Client: The target is an SMI1/KNR4 family protein from bacteria, and the chain shown may be only one of its domains: MYSRLHNDNIGSVSSGTMRPEDLIPAFLWELEHQSKLLKGHKGLIEEINTRMESDEYYETEDADYDLEALFDALNEYCMPYFYFGAHPGDGADFGYWLCEDFKYNFDGLKVDDLSDIPTGYTGEVLQVNDHGNMTLYYCSLGRLYEIWSIV
The binder is a nanobody, and this is its starting sequence: QVQLQESGGGLVQPGGSLRLSCAASGLIDSIIAMGWFRQAPGKEREFVAMIDFSDSSTDYADSVKGRFTISRDNGKNTVYLQMDSLKPEDTAVYYCAADYWLPIGPVKPKIATSWGQGTQVTVSS

Here is the predicted structure of the unmutated complex.
């Protein structure tokens, strides 16, 4: 069984280049292939595709504005506590990454064992196992709902 | 969002029964579970019972198992807590809670919890 959610919005979308000529087509493809487009993004895709037909497009300020708009659009598809942008260790690797200050700014419950969750707790729970793998849950009514899991 | 209204609390003698109701409104089609918590004076709020809307499975705190029964009406937006064999330690404010999906989009699932205002249950001779 496969859906857009099986291709989680995590990891690299484009690497090895910072050139708009390479980034804009890659980000457009990524936006176009979201499982369900958010309001206004179909129009954005159409506008950029139209402007890209110009021979001079990449020499214009329109390309710069369009690239910025694609960063903004793709940020709306991030999992909680993720961003779309450059990898913190490689400025030419663009994709969906965990925010660097996540562990500092996370104010939910942190556990290594899910049995340590207090009875009656409602809220986010971050489980970090002995290998450093992280799973983010929402806990309510005695249930755990997995939001995401990363290695 | 989901709004909740409880009713059915009151004063009852030990061994008696009460039936609490919780009616949901708003984004009721987004509800994934409903249930009850309670809070006695000077104590932390504790889980009592829940019903999962996808499969109708239920769960109970050990302290109420066999005495309390949670159920859901066929209309989909009201849950009940039947409380039998009530004891003085069941005295508390009972809060209804509902877990529901916010309609943010297919890649950003977010679960929110709504709470009722609470209804007082007092078990006293």
């Amino acid at each position: 069984m496969y859906s857009r959610l099986h291709n989680d919005n995590i990891g690299s979308v484009s690497s090895g280049t910072m050139r708009p000529e390479d980034l804009i087509p890659a980000f457009l493809w990524e936006l176009e292939h979201q499982s369900k487009l958010l309001k206004g993004h179909k129009g954005l895709i159409e506008e950029i595709n139209t402007r890209m037909e110009s021979d001079e497009y990449y020499e214009t300020e329109d390309a710069d504005y369009d690239l910025e708009a694609l960063f903004d659009a793709l940020n709306e598809y991030c999992m909680p506590y993720f961003y779309f942008g450059a990898h913190p260790g490689d400025g030419a690797d663009f994709g969906y990454w965990l925010c660097e200050d996540f562990k500092y700014n996370f104010d939910g419950l942190k556990v290594d064992d899910l049995s340590d969750i207090p009875t009656g707790y409602t809220g986010e729970v971050l489980q970090v196992n002995d290998h450093g793998n992280m799973t983010l849950y929402y806990c309510s009514l005695g249930r755990l709902y997995e939001i995401w899991s990363i290695v | 969002q989901v709004q909740l209204q409880e009713s059915g609390g009151g004063l009852v003698q030990p061994g008696g029964s009460l039936r609490l109701s919780c009616a949901a409104s708003g984004l009721i089609d987004s509800i994934i579970a409903m249930g009850w918590f309670r809070q006695a004076p000077g104590k932390e709020r504790e889980f009592v019972a829940m019903i999962d809307f996808s499969d109708s499975s239920t769960d109970y705190a050990d302290s109420v198992k066999g005495r309390f029964t949670i159920s859901r009406d066929n209309g989909k937006n009201t849950v009940y807590l039947q409380m039998d064999s009530l004891k003085p330690e069941d005295t508390a404010v009972y809060y209804c809670a509902a877990d529901y999906w916010l309609p943010i989009g297919p890649v950003k699932p977010k679960i929110a919890t709504s709470w009722g205002q609470g209804t007082q249950v007092t078990v006293s001779s």
How does it sit?

Consultant: Numbering simply runs along each chain, not by an antibody scheme. The structures and the verdicts on binding are all computed, and no experiment has checked them. In the starting model, CDR3 does much of the contacting. Its D99 hydrogen-bonds to the target's S140 and Y145 and rests on L141, I111 lies against Y138 and Y145, and T113 hydrogen-bonds to Y138 and S140 while touching T122. V107 and K108 reach the target's Y77. From CDR2, M50 covers L141 and R143, and S57 hydrogen-bonds to R143. I32 in CDR1 meets Y145, while framework residues F37, F47 and W115 line the edge near G120, T122 and L141.

Client: Take D99→E + T113→A first. One swap lengthens an acid, the other trims a threonine.

Consultant: Both residues sit in CDR3 and hydrogen-bond to the target's S140, D99 also to Y145 and T113 also to Y138. Predicted binding is far weaker, so the start remains the running best. The model finds no placement it trusts for either new side chain. Alanine's side chain can't hydrogen-bond, which may be part of the reason, but the pair can't be split.

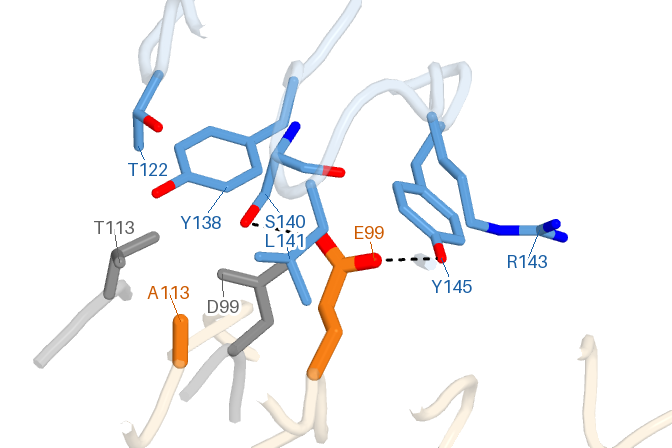
D99→E and T113→A beside target residues T122, Y138, S140, L141, R143 and Y145, with the old side chains in gray, the new ones in orange and the target in blue. Dashes in these pictures mark polar contacts in a single prediction; the text goes by what most predictions agree on, which may be fewer bonds.

Client: And T113→L alone, which offers more greasy surface to the same spot?

Consultant: T113 has its hydrogen bonds to Y138 and S140 to lose, and its contact with T122. This mutant is predicted to bind more weakly, and the start is kept. Leucine's position is uncertain, so no new contacts can be read. The likely reason is that a nonpolar side chain can't replace threonine's hydrogen bonds.

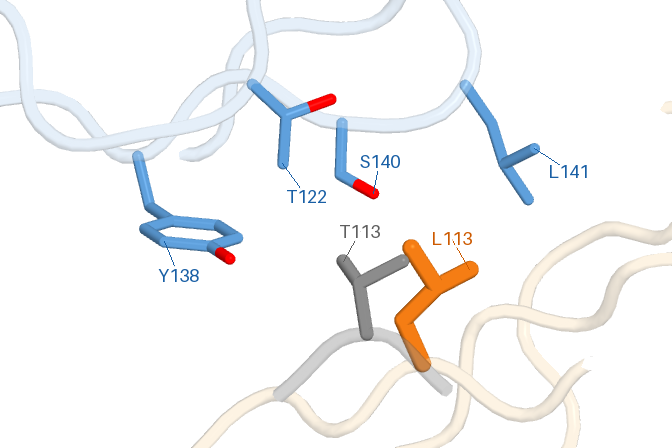
T113→L beside target residues T122, Y138, S140 and L141.

Client: Further along CDR3, what about G105→R + P106→L?

Consultant: In the start, G105 has no lasting contact with the target and P106 only grazes K36. Predicted binding is weaker, and the running best is unchanged. Neither new residue is placed with confidence. Arginine brings a positive charge close to the target's K36, so repulsion is possible, but the two swaps can't be told apart.

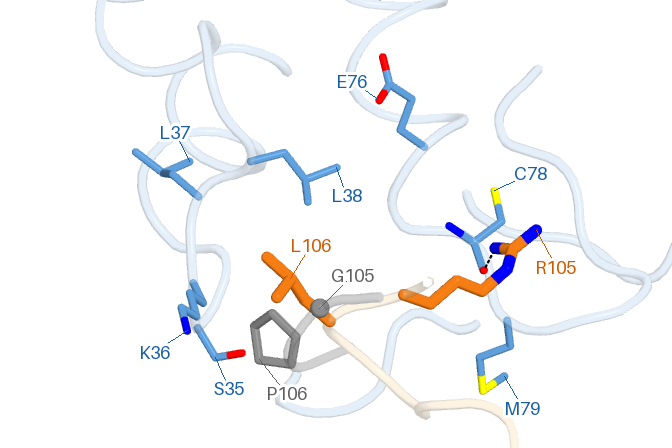
G105→R and P106→L beside target residues S35, K36, L37, L38, E76, C78 and M79.

Client: Does a large aromatic do anything there? Try G105→W by itself.

Consultant: The glycine it replaces touches nothing steadily. Predicted binding stays about the same, so the swap isn't carried forward. The tryptophan does find a partner, resting on the target's P80. That one contact seems to add little, perhaps because it lies at the rim.

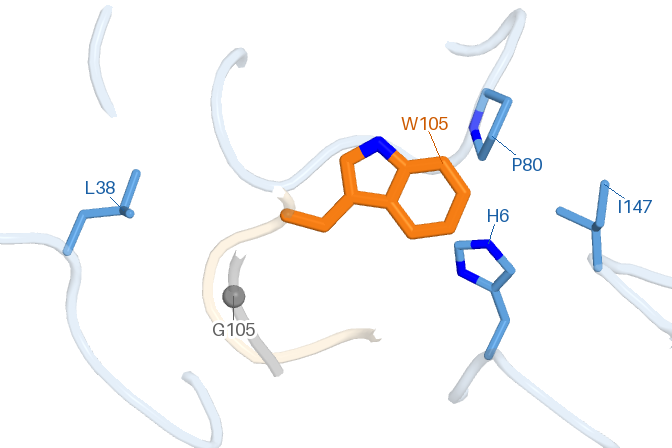
G105→W beside target residues H6, L38, P80 and I147.

Client: What of the smaller aromatic, G105→F?

Consultant: It starts from the same contact-free glycine. Again there is no real change in predicted binding, and the start stays in place. The phenylalanine just brushes the target's L38 and E76, while I32 in CDR1 loses its contact with Y145. Such light contact gives little reason to expect a gain.

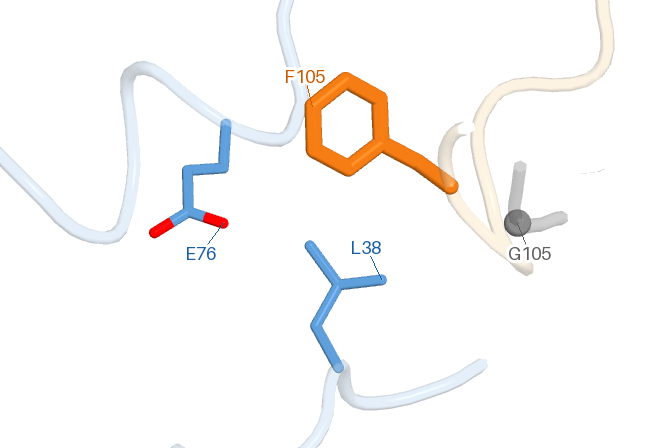
G105→F beside target residues L38 and E76.

Client: Next is G35→F + I111→M, one swap in CDR1 and one in CDR3.

Consultant: G35 lightly touches the target's L141, and I111 sits against Y138 and Y145. The mutant is predicted to bind far more weakly, and the running best holds. The model isn't sure where either side chain goes. Phenylalanine is much bulkier than glycine and may not fit, but the methionine could equally be at fault.

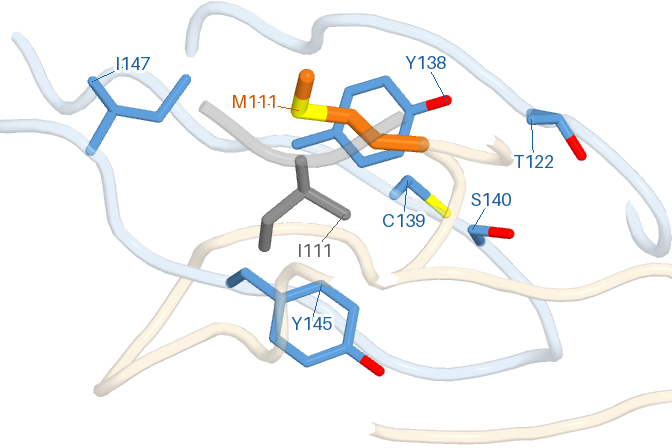
I111→M, laid onto the earlier design's pose, beside target residues T122, Y138, C139, S140, Y145 and I147.

Client: Then I111→G should say something about that isoleucine on its own.

Consultant: It does, since this swap removes the whole side chain that lies against Y138 and Y145. Predicted binding is far weaker, and the start is kept. No trustworthy pose emerges. The probable cause is the loss of nonpolar surface facing two target tyrosines.

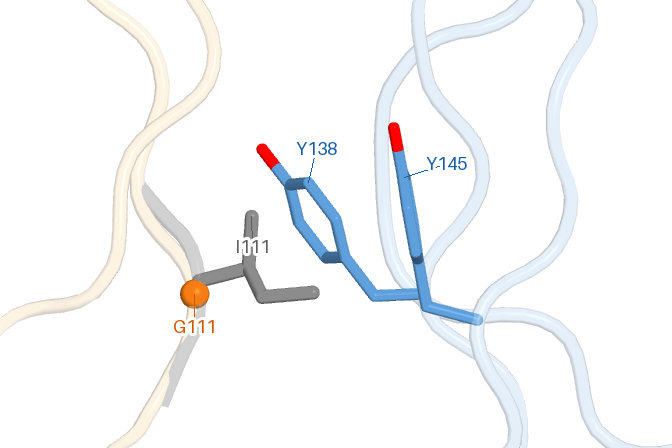
I111→G, laid onto the earlier design's pose, beside target residues Y138 and Y145.

Client: W101→Y + P109→E changes two CDR3 residues. Were they doing anything?

Consultant: Neither has a steady contact with the target. Yet predicted binding is far stronger, and this mutant becomes the running best, with both swaps carried forward. Y101 only skims the target's R4, but E109 forms backbone-to-backbone hydrogen bonds with Y2 and S3. Nearby, V107 now reaches L38, while K110 and I111 both reach Y2. Proline's backbone is limited in hydrogen bonding, so removing it may help, though the swaps weren't separated.

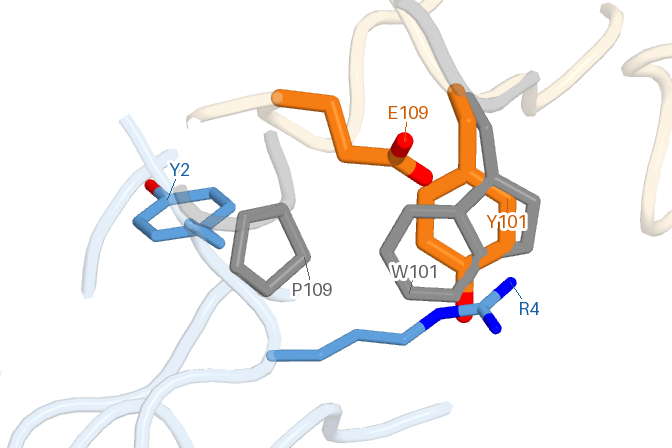
W101→Y and P109→E, with the old binder laid onto the new pose, beside target residues Y2 and R4.

Client: With that as the base, consider T113→D, which is polar but charged.

Consultant: T113 still hydrogen-bonds to Y138 and S140 and touches T122. Predicted binding drops sharply to far weaker, so T113 stays. The aspartate has no reliable placement. Being polar is evidently not enough here, and the added negative charge is a plausible reason.

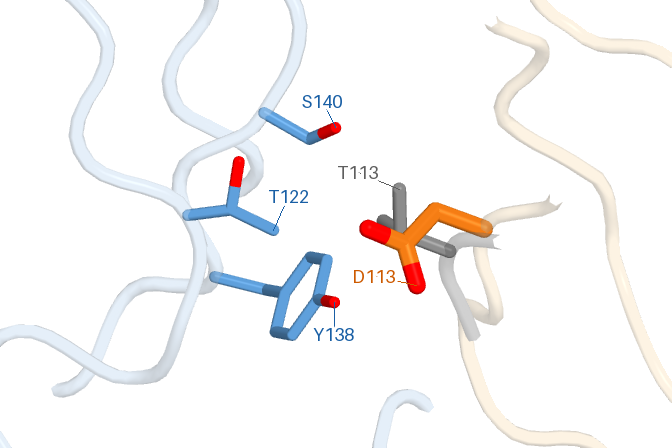
T113→D beside target residues T122, Y138 and S140.

Client: I104→V + V107→A makes two CDR3 side chains slightly smaller. Is that a mild change?

Consultant: I104 rests on the target's M1 and V107 on L38. Predicted binding is weaker, and the running best doesn't move. Oddly, V104 still meets M1 and A107 still meets L38, so the contacts themselves don't explain the drop. Less nonpolar surface may be covered, but which swap matters is unknown.

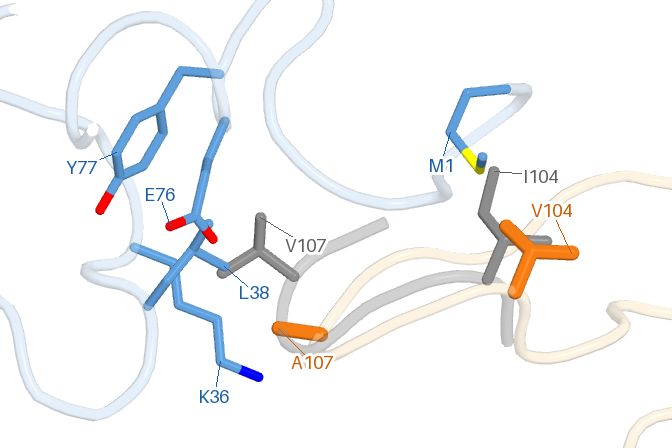
I104→V and V107→A beside target residues M1, K36, L38, E76 and Y77.

Client: In CDR2, what happens with M50→Q?

Consultant: M50 lies over the target's L141 and R143. Predicted binding is stronger, and Q50 joins the running best. The glutamine keeps both contacts and adds a hydrogen bond to R143, a likely reason, since methionine offers that arginine far less polarity. Around it, A33 touches R143, D99 also rests on Y145, and F47 gains a backbone hydrogen bond to T119. On the other side, E109 loses its backbone bond with Y2, and I111 its contact there.

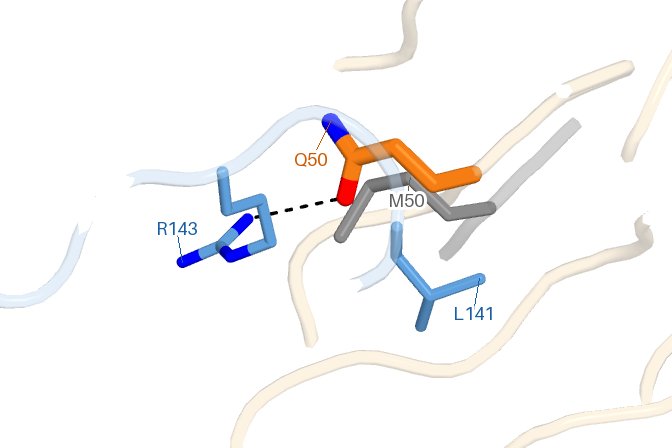
M50→Q beside target residues L141 and R143.

Client: I28→T in CDR1 trades a greasy residue for a polar one. Does it matter?

Consultant: I28 has no steady contact with the target. Predicted binding is essentially unchanged, and the swap is left out. T28 makes no contact either, which fits. E109 does pick up a hydrogen bond to S3 in this model, without any visible benefit in the prediction.

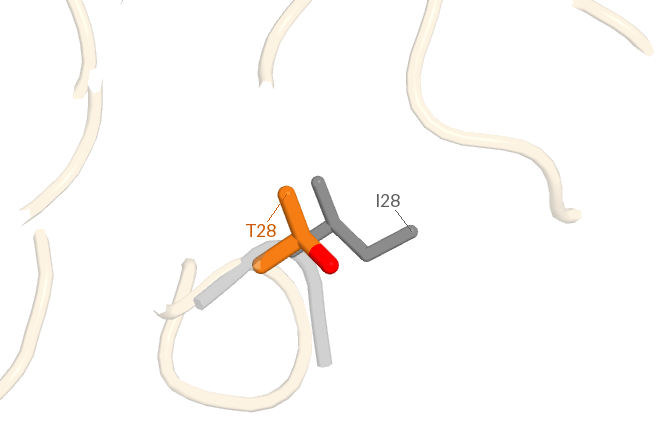
I28→T, with no target residue close enough to be drawn.

Client: Now K108→R + E109→Y, with one swap that keeps its charge and one that loses it.

Consultant: In the running best, K108 touches the target's L5 and Y77 and hydrogen-bonds to the backbone of E76, while E109 forms a salt bridge with R4. Predicted binding is far weaker, and neither swap is kept. R108 retains the bond to E76's backbone but leaves L5 and Y77. Y109 rests on R4, yet being neutral it can't form the salt bridge, a likely part of the loss. F47's backbone bond to T119 also goes.

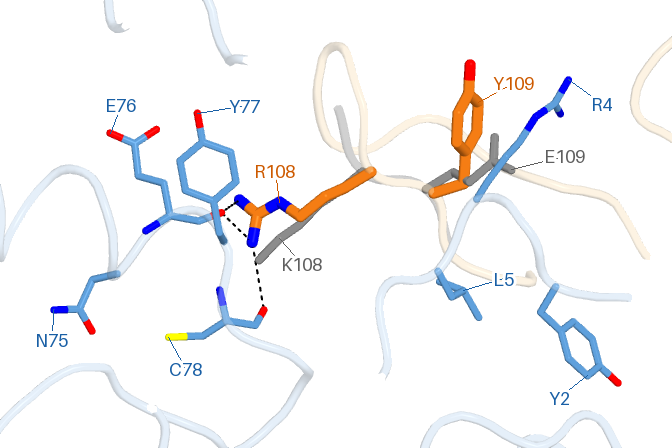
K108→R and E109→Y beside target residues Y2, R4, L5, N75, E76, Y77 and C78.

Client: What if the lysine becomes nonpolar, as in Y101→N + K108→V?

Consultant: Y101 merely skims M1 and S3, whereas K108 has the contacts just described. The mutant is predicted to bind more weakly, so the running best stands. N101 touches nothing steadily, and V108 keeps only L5. Valine can't make the hydrogen bond to E76's backbone, which may contribute. The loop also shifts: V107 trades K36 and L38 for N7, P106 moves onto K36, and E109 pairs backbone to backbone with R4.

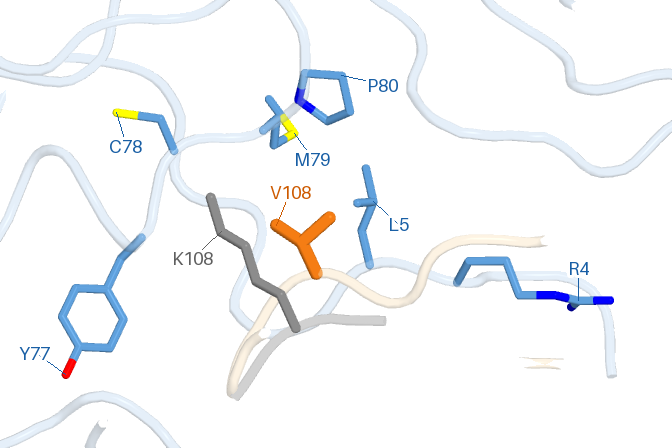
K108→V, with the old binder laid onto the new pose, beside target residues R4, L5, Y77, C78, M79 and P80.

Client: P106→K + I111→A adds a charge at one site and shortens a side chain at the other.

Consultant: P106 rests on the target's L38, and I111 on Y138 and Y145. Predicted binding is far weaker, and both original residues remain. Neither replacement is placed confidently. Alanine offers those tyrosines much less nonpolar surface, a reasonable suspect, although the lysine may share the blame.

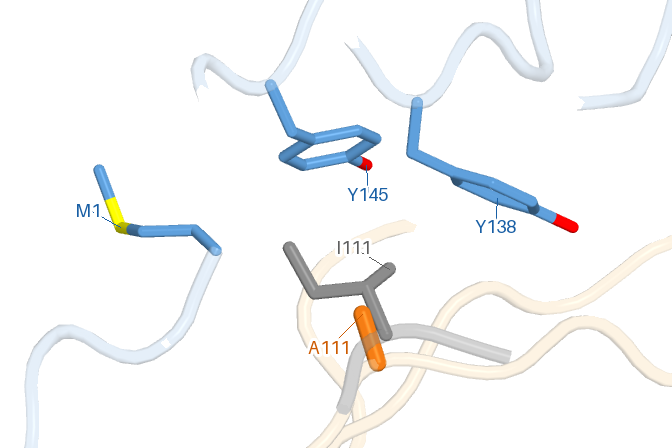
I111→A, laid onto the earlier design's pose, beside target residues M1, Y138 and Y145.

Client: And G35→I + K108→F, with more bulk in CDR1 and an aromatic in CDR3?

Consultant: G35 just reaches L141, and K108 has its contacts with L5, Y77 and E76's backbone. Predicted binding is weaker, and the running best is retained. There are gains: I35, T113 and W115 all rest on L141, and F108 meets S3 and Y77. But F108 can't hydrogen-bond to E76, a possible reason for the loss. The framework also gives up contacts, as F37 leaves G120, R45 loses a hydrogen bond to G120's backbone, and F47 loses its backbone bond to T119.

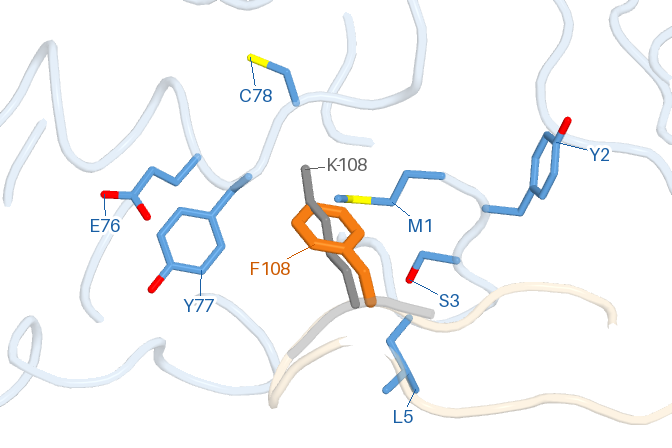
K108→F beside target residues M1, Y2, S3, L5, E76, Y77 and C78.

Client: S56→G, in CDR2?

Consultant: S56 has no steady contact with the target. Predicted binding is about the same, so the serine stays. G56 makes no contact either, which is consistent with a position that carries little of the interface.

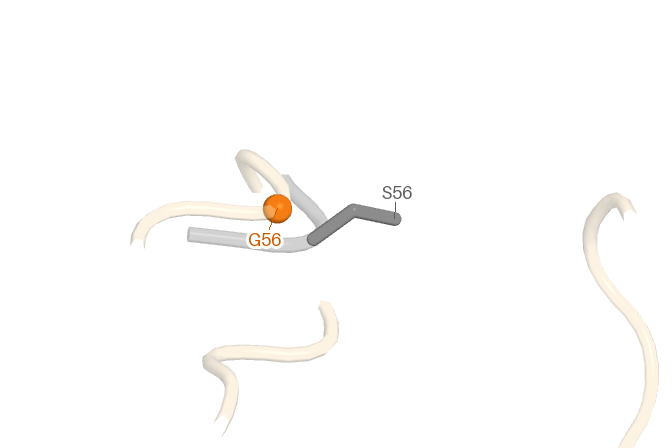
S56→G, with no target residue close enough to be drawn.

Client: Which design comes out on top overall?

Consultant: The one carrying W101→Y, P109→E and M50→Q. Its predicted binding is far stronger than the start's, though the modelled interface earns only moderate confidence. Its sequence is: QVQLQESGGGLVQPGGSLRLSCAASGLIDSIIAMGWFRQAPGKEREFVAQIDFSDSSTDYADSVKGRFTISRDNGKNTVYLQMDSLKPEDTAVYYCAADYYLPIGPVKEKIATSWGQGTQVTVSS

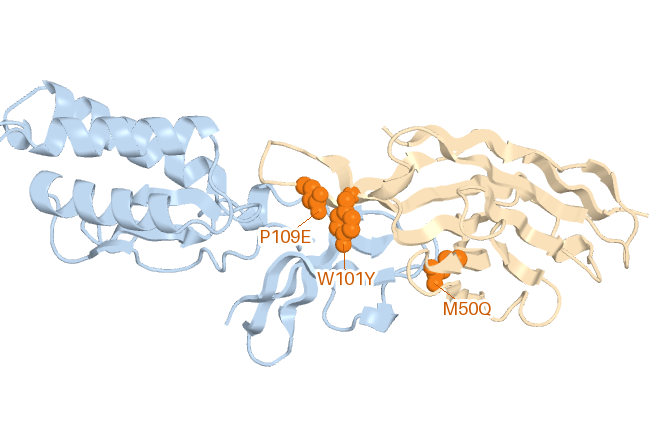
The whole final complex, with the target in pale blue, the binder in pale orange and the side chains that differ from the start as orange spheres.

Client: So what does this target want from a binder?

Consultant: The predictions favor a nonpolar side chain of isoleucine's size at 111, against the target's Y138 and Y145. Glycine alone is far worse there, and methionine and alanine also fared badly, though each came with another swap. At 113 they favor threonine, small and able to hydrogen-bond to Y138 and S140. Leucine and aspartate each fail alone, so avoid both grease and negative charge. At 50, glutamine suits R143 while still covering L141.

Other lessons are less certain, because the swaps came in pairs. An acid at 109 looks useful facing R4, and lysine at 108 combines contact with L5 and Y77 with a hydrogen bond to E76's backbone. Arginine, valine and phenylalanine at 108 all appeared in weaker mutants. Keeping D99, I104, V107 and P106 is the cautious choice, as is leaving G35 small. Positions 28 and 56 tolerate the single changes tried, and 105 accepts an aromatic without rewarding it, so effort is better spent where the binder already meets the target.